# Tuning a minibinder against a PadR regulator

The target is the transcription regulator PadR N-terminal domain-containing protein.

Target sequence: MAPTHQPELDEWLEHKVSSWVETYKKAMLTPTVLAIVEAHETLTVQELNSRIEADMGWQLTERGLYRTIKRLEDSEFLSITSEEAPRTGAKRKVISLSPLGSRMLAGVRQNLVQLPS

Starting binder: MSRREITARVLERELRDLEDMADFLLELGNPFAPESVERLDELIGRAKEALERFKRDGSAENYAEVARLNAEIRAILERELDEAEARR

Predicted complex (target, then binder):
């Protein structure tokens, strides 16, 4: 039930919008990650994290980023290989978009809607 | 596939996922405590050895050893994740 007092109503609305925005971010995370990887051909884990923040303003926790990358690899939407870094020789994971991931992203893009005006 | 082979695959996947988690944290630039690095190296090595023994003999003892080692590795990694997030 919405409050009728103006300051409490404003606070309630801010909460409702914020909750919806969090739901939107969760739903859009998969297509956003896939689109970023598509645009850059291949990325390291650190580069992907930096691009999510730069392009969307989202800062994922380490657990959130790990779960997202792992889920997308398990679903075969991302391909991940290990290679040695050119200058240091240290191992790093290289992330690319799989053919299935590309098809998933295309399907999402075909179903995005704009609010009516 | 036999029950031993199924069980071995489950244990091996769990260990691989734990190693992936450790690599992930390091790739993001999160240094582990020095004692955690040494302990993780020891535990992972022991877990791999116990897993190979379990593949050979299917014993309850070797199964329990792998499961115990995997659980200890996970506990260390979860603590390192907590510390990394607390530094933010």
């Amino acid at each position: 039930m919405a409050p009728t007092h103006q300051p409490e109503l404003d606070e309630w609305l801010e909460h409702k919008v914020s909750s919806w925005v969090e739901t939107y971010k969760k739903a859009m995370l998969t297509p956003t990650v896939l689109a970023i990887v598509e645009a850059h051909e291949t990325l390291t884990v650190q580069e992907l994290n930096s691009r999510i923040e730069a392009d969307m303003g989202w800062q994922l926790t380490e657990r959130g980023l790990y779960r997202t990358i792992k889920r997308l690899e398990d679903s075969e939407f991302l391909s991940i290989t290990s290679e040695e870094a050119p200058r240091t020789g240290a191992k790093r994971k290289v992330i690319s978009l799989s053919p299935l991931g590309s098809r998933m992203l295309a399907g999402v893009r075909q179903n995005l809607v704009q609010l009516p005006s | 596939m036999s029950r031993r082979e199924i069980t071995a695959r489950v244990l091996e996947r769990e260990l691989r996922d734990l190693e992936d988690m450790a690599d992930f944290l390091l790739e993001l630039g999160n240094p582990f405590a020095p004692e955690s690095v040494e302990r993780l190296d020891e535990l992972i090595g022991r877990a791999k050895e116990a897993l190979e023994r379990f593949k050979r003999d299917g014993s309850a003892e070797n199964y329990a050893e792998v499961a115990r080692l995997n659980a200890e590795i996970r506990a260390i990694l979860e603590r390192e994740l907590d510390e990394a997030e607390a530094r933010r």

All structures and binding changes here are computed rather than measured, reflecting how a model judges each variant's interface.

## Step 1: M21G+E85K

Is M21G+E85K enhancing, neutral or detrimental for affinity? It is predicted to be detrimental, so the starting design remains the baseline.

Binder M21 rests against target Y66, while binder E85 forms a salt bridge with target R63. Glycine removes that packing and tends to loosen helices, and lysine puts a positive charge near the arginine. Either could explain why the variant cannot be placed reliably.

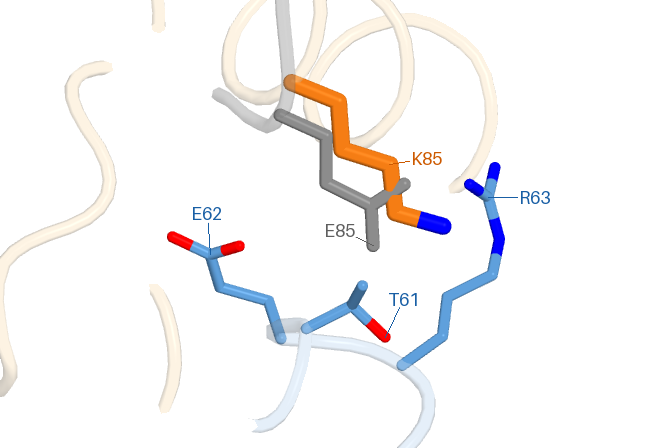
E85K overlaid on the baseline pose, with the old side chain gray, the new one orange and target T61, E62 and R63 blue. Throughout, dashed lines are the polar contacts of just the one model drawn; a bond that most other predictions lack is treated as absent in the text.

## Step 2: E27M+N30Y

Should E27M+N30Y bind worse than the baseline? Yes, the prediction is worse, and the pair is dropped.

Binder E27 hydrogen-bonds to the backbone of target K93, a job methionine does poorly. Binder N30, in a loop, only grazes target E62, and tyrosine adds bulk there. The resulting pose is too uncertain to reveal new contacts.

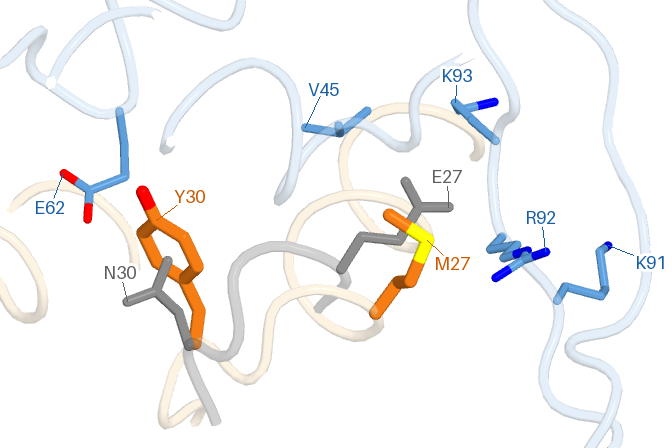
E27M+N30Y overlaid on the baseline pose, near target E62, R92 and K93.

## Step 3: F24Y+N30T

What happens to binding with F24Y+N30T? It is expected to stay level, so the baseline stands.

Like the phenylalanine, binder Y24 lies against target V45 and Y66, but it trades target E62 and L65 for I69 and K93. Binder T30 still only brushes target E62, and binder R13 loses its salt bridge to target D74.

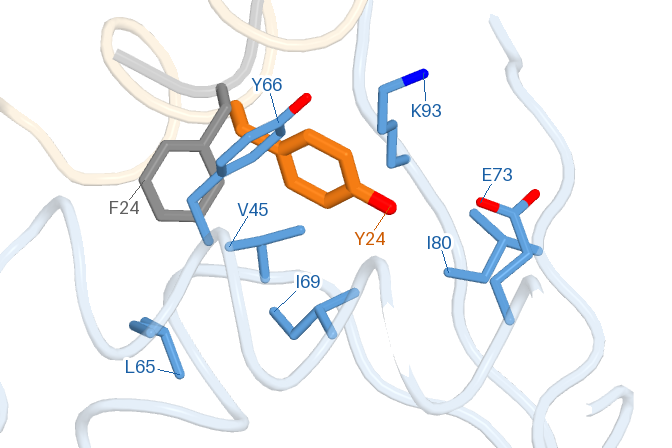
F24Y among target V45, L65, Y66, I69 and K93.

## Step 4: M21L+F24M

Does binding rise after M21L+F24M? Yes, predicted binding rises, and both mutations enter the baseline.

Leucine keeps the first helix against target Y66. Binder M24 holds target V45 and Y66, leaving E62 and L65 for I69, while binder D23 gains a salt bridge to target K91. The pair may fit this hydrophobic patch better, though their contributions cannot be separated.

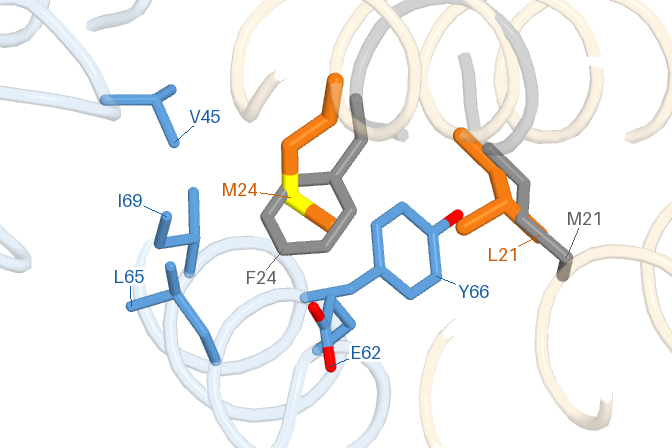
M21L+F24M beside target V45, E62, L65, Y66 and I69.

## Step 5: V37A+I44F

Is V37A+I44F predicted to bind more strongly? Yes, it appears stronger and becomes the baseline.

Both positions lie in the binder's second helix, and neither consistently touches the target before or after. The contacts do not explain the gain, although altered packing within the binder is a possibility.

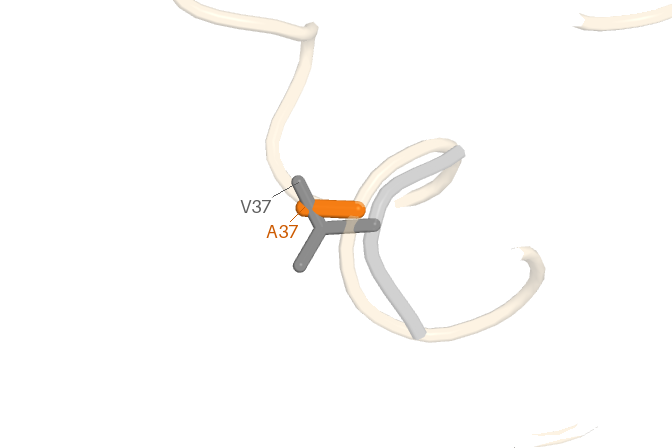
V37A, with no target residue close enough to draw.

## Step 6: D20A+L21M

Does D20A+L21M help affinity, harm it or leave it alone? It is predicted to harm it severely and is discarded.

Binder D20 bridges target K70 and K93, which alanine cannot do, and no dependable pose emerges. Methionine merely restores the starting residue against target Y66, so the lost charge is a plausible cause, though it is not tested alone.

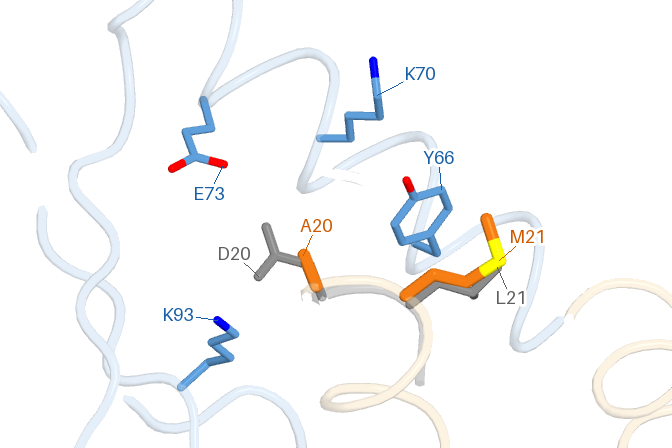
D20A+L21M near target Y66, K70, E73 and K93.

## Step 7: D20Q+D82W

Should D20Q+D82W bind less well than the baseline? Yes, far less well by prediction, so neither mutation stays.

Binder D20 pairs with target K70 and K93, and binder D82, on the third helix, with target R63. Neutral glutamine and bulky tryptophan remove charge pairing on both helices, perhaps explaining why the placement becomes uncertain.

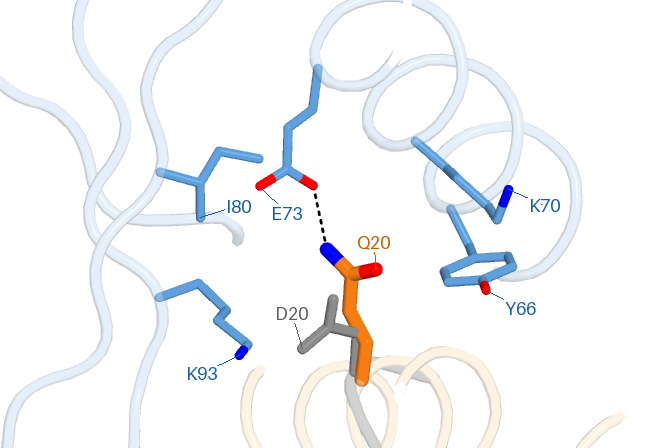
D20Q near target Y66, K70, E73 and K93.

## Step 8: R13K

What happens when the binder carries R13K? Modelled binding improves, and the mutation is carried forward.

Arginine and lysine both form a salt bridge from the first helix to target D74. Binder D17 also now sits near that acid, a normally unfavorable pairing. The gain belongs to this single mutation, but the contacts offer no clear reason.

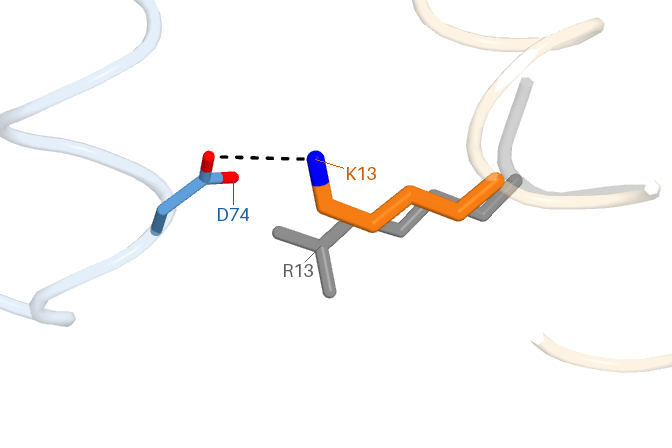
R13K beside target D74.

## Step 9: L21I+N30R

Does L21I+N30R raise binding? No, computed binding falls, and the baseline holds.

Isoleucine still meets target Y66, and binder R30 gains a salt bridge with target E62. However, hydrogen bonds disappear from binder D17 to target Y66 and from binder E85 to target T61 and R63. Those losses may outweigh the gains, which include a hydrogen bond from binder E78 to target Y66.

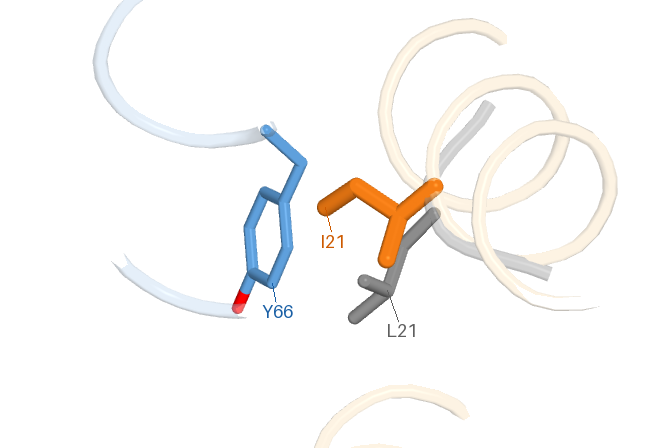
L21I beside target Y66.

## Step 10: E27Y

Is E27Y predicted to bind more tightly? No, it appears much weaker and is set aside.

Binder E27 hydrogen-bonds to the backbone at target V45 and K93 and lies against target R92. A tyrosine ring probably cannot reproduce the carboxylate's bonding geometry, and the variant finds no convincing pose.

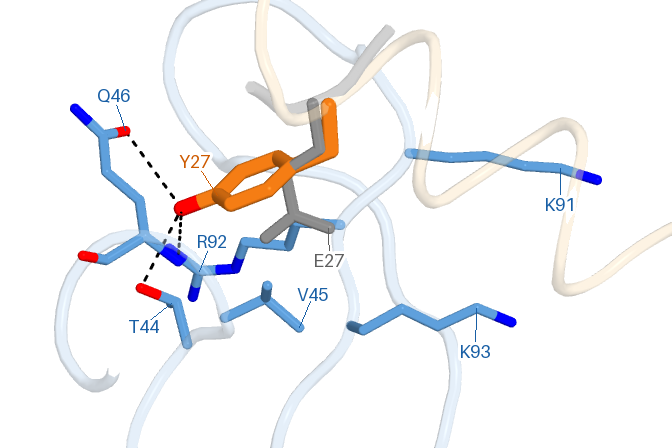
E27Y among target V45, Q46, R92 and K93.

## Step 11: N30H+R68G

Is N30H+R68G enhancing, neutral or detrimental? It is predicted to enhance affinity, and both mutations join the baseline.

Histidine turns the loop's glancing contact with target E62 into a hydrogen bond. Binder position 68, on the third helix, has no lasting target contact either way. The new bond may help offset losses such as binder M24 leaving target I69, but neither mutation is isolated.

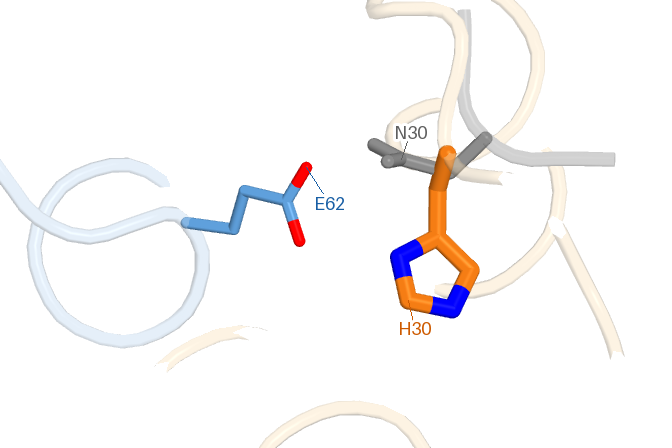
N30H beside target E62.

## Step 12: L21E+E27Q

Should L21E+E27Q bind worse than the baseline? Yes, it is expected to, and it is not kept.

Binder E21 still touches target Y66 but brings a charge to the aromatic ring. Binder Q27 keeps the backbone bond to target K93 while losing those to V45 and Q46. Binder D23 also loses its bridge to target K91. Any of these could contribute.

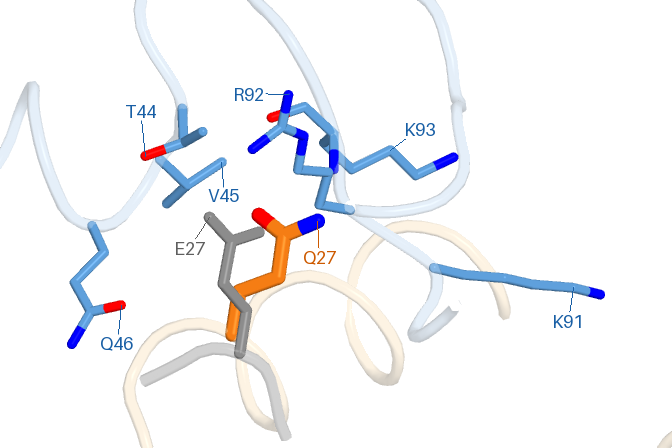
E27Q among target V45, Q46, K91, R92 and K93.

## Step 13: E78D+R88T

What does E78D+R88T do to binding? Predicted binding stays about level, leaving the baseline unchanged.

The shorter aspartate still reaches target R63 from the third helix. At the binder's tip, threonine gives up arginine's packing against target T61, which suggests that contact is dispensable.

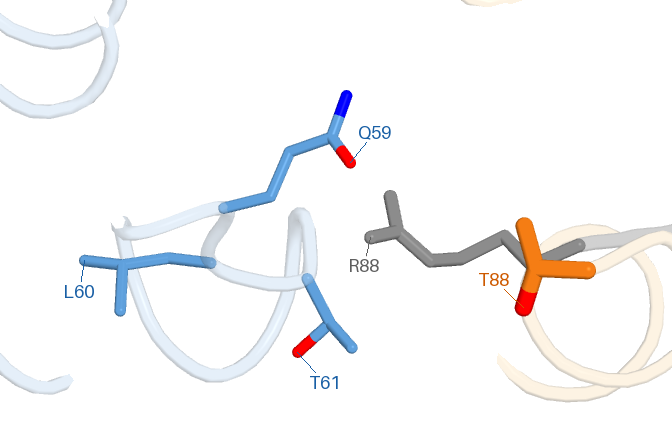
R88T near target Q59, L60 and T61.

## Step 14: D82E+E85P

Does binding rise after D82E+E85P? No, it falls in the model, and the pair is dropped.

Both original acids form salt bridges with target R63. The longer binder E82 only skims it, while P85 makes no stable target contact. Proline may also distort the end of the third helix.

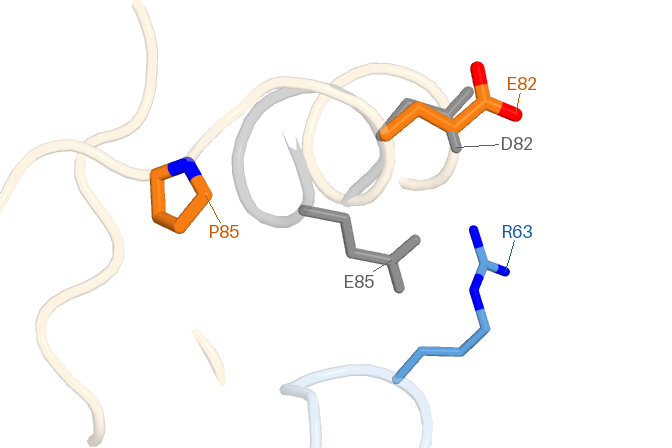
D82E+E85P near target R63, with the old binder overlaid on the new pose.

## Step 15: D17Q+M24E

Is D17Q+M24E predicted to bind more strongly? No, it appears far weaker, so the baseline stays.

Binder D17 forms a salt bridge with target K70, and binder M24 covers target V45 and Y66. The mutations remove a paired charge and put a new one against a hydrophobic surface. Both could contribute to the lack of a reliable pose.

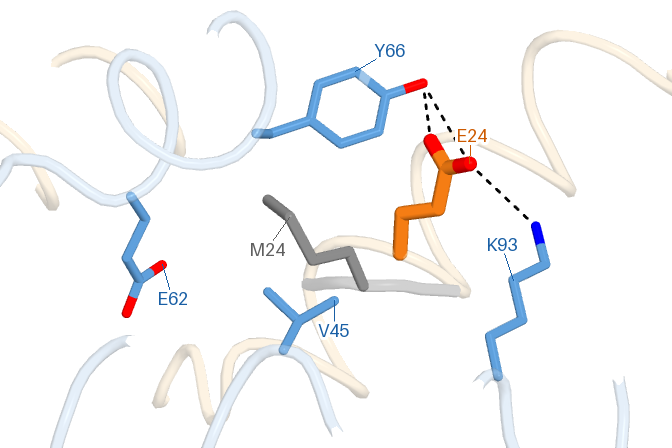
M24E near target V45, E62, Y66 and K93.

## Step 16: M24K+E85F

Is M24K+E85F helpful, neutral or harmful? It is very harmful to predicted affinity and is discarded.

Lysine brings a charge to where methionine meets target V45 and Y66, and phenylalanine cannot replace glutamate's salt bridge to target R63. With the pose unresolved, these remain likely explanations only.

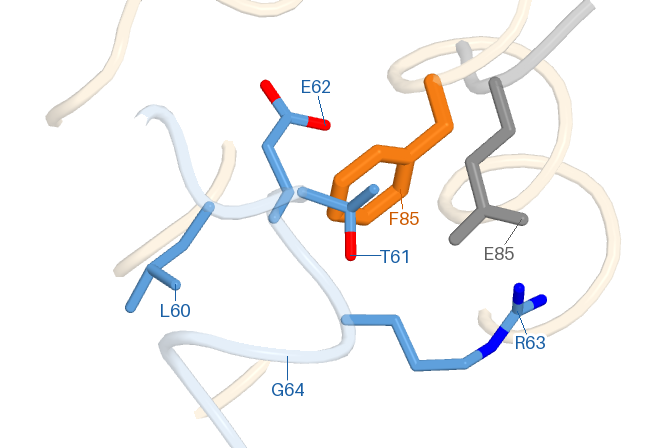
E85F overlaid on the baseline pose, near target T61, E62 and R63.

## Step 17: L21V+E85N

Should L21V+E85N bind less well than the baseline? Yes, the prediction is weaker, and neither mutation is kept.

Valine still contacts target Y66, but asparagine loses the bridge to target R63 and scarcely reaches T61. As in the isoleucine variant, binder D17 loses its backbone hydrogen bond with target Y66, hinting that β-branched side chains fit binder position 21 less well.

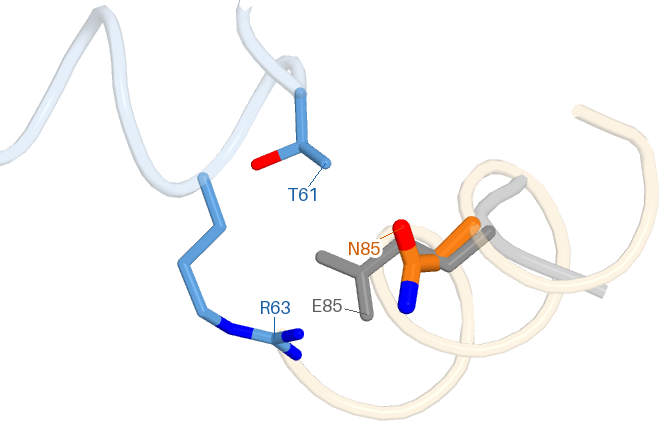
E85N beside target T61 and R63.

## What this target wants

The best design comes from step 11 and carries R13K+M21L+F24M+N30H+V37A+I44F+R68G. It is predicted to bind far better than the start, with a confidently modelled interface.

Final binder: MSRREITARVLEKELRDLEDLADMLLELGHPFAPESAERLDELFGRAKEALERFKRDGSAENYAEVAGLNAEIRAILERELDEAEARR

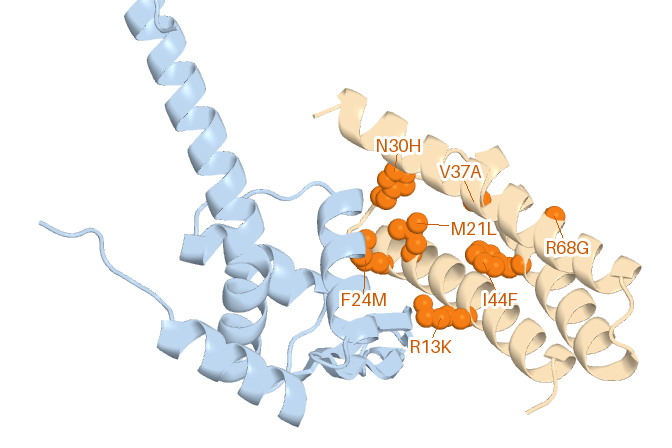
The final complex, with the target pale blue, the binder pale orange and side chains that differ from the start as orange spheres.

The predictions favor a hydrophobic center ringed by matched charges. On the first helix, binder L21, M24 and L28 cover the patch formed by target V45, L65 and Y66. Around them, acidic binder D17, D20 and D23 meet target K70, K93 and K91, while basic binder K13 pairs with target D74. Glutamate at binder position 27 grips the target backbone, and histidine at 30 bonds to target E62. On the third helix, binder acids at 78, 82 and 85 surround target R63, with binder L81 packed alongside.

The predictions disfavor charge at binder positions 21 and 24, glycine or β-branching at 21, and replacing the acids at 17, 20, 27, 82 or 85. Except at position 27, those warnings rest entirely on paired mutations, so they describe trends rather than individual effects.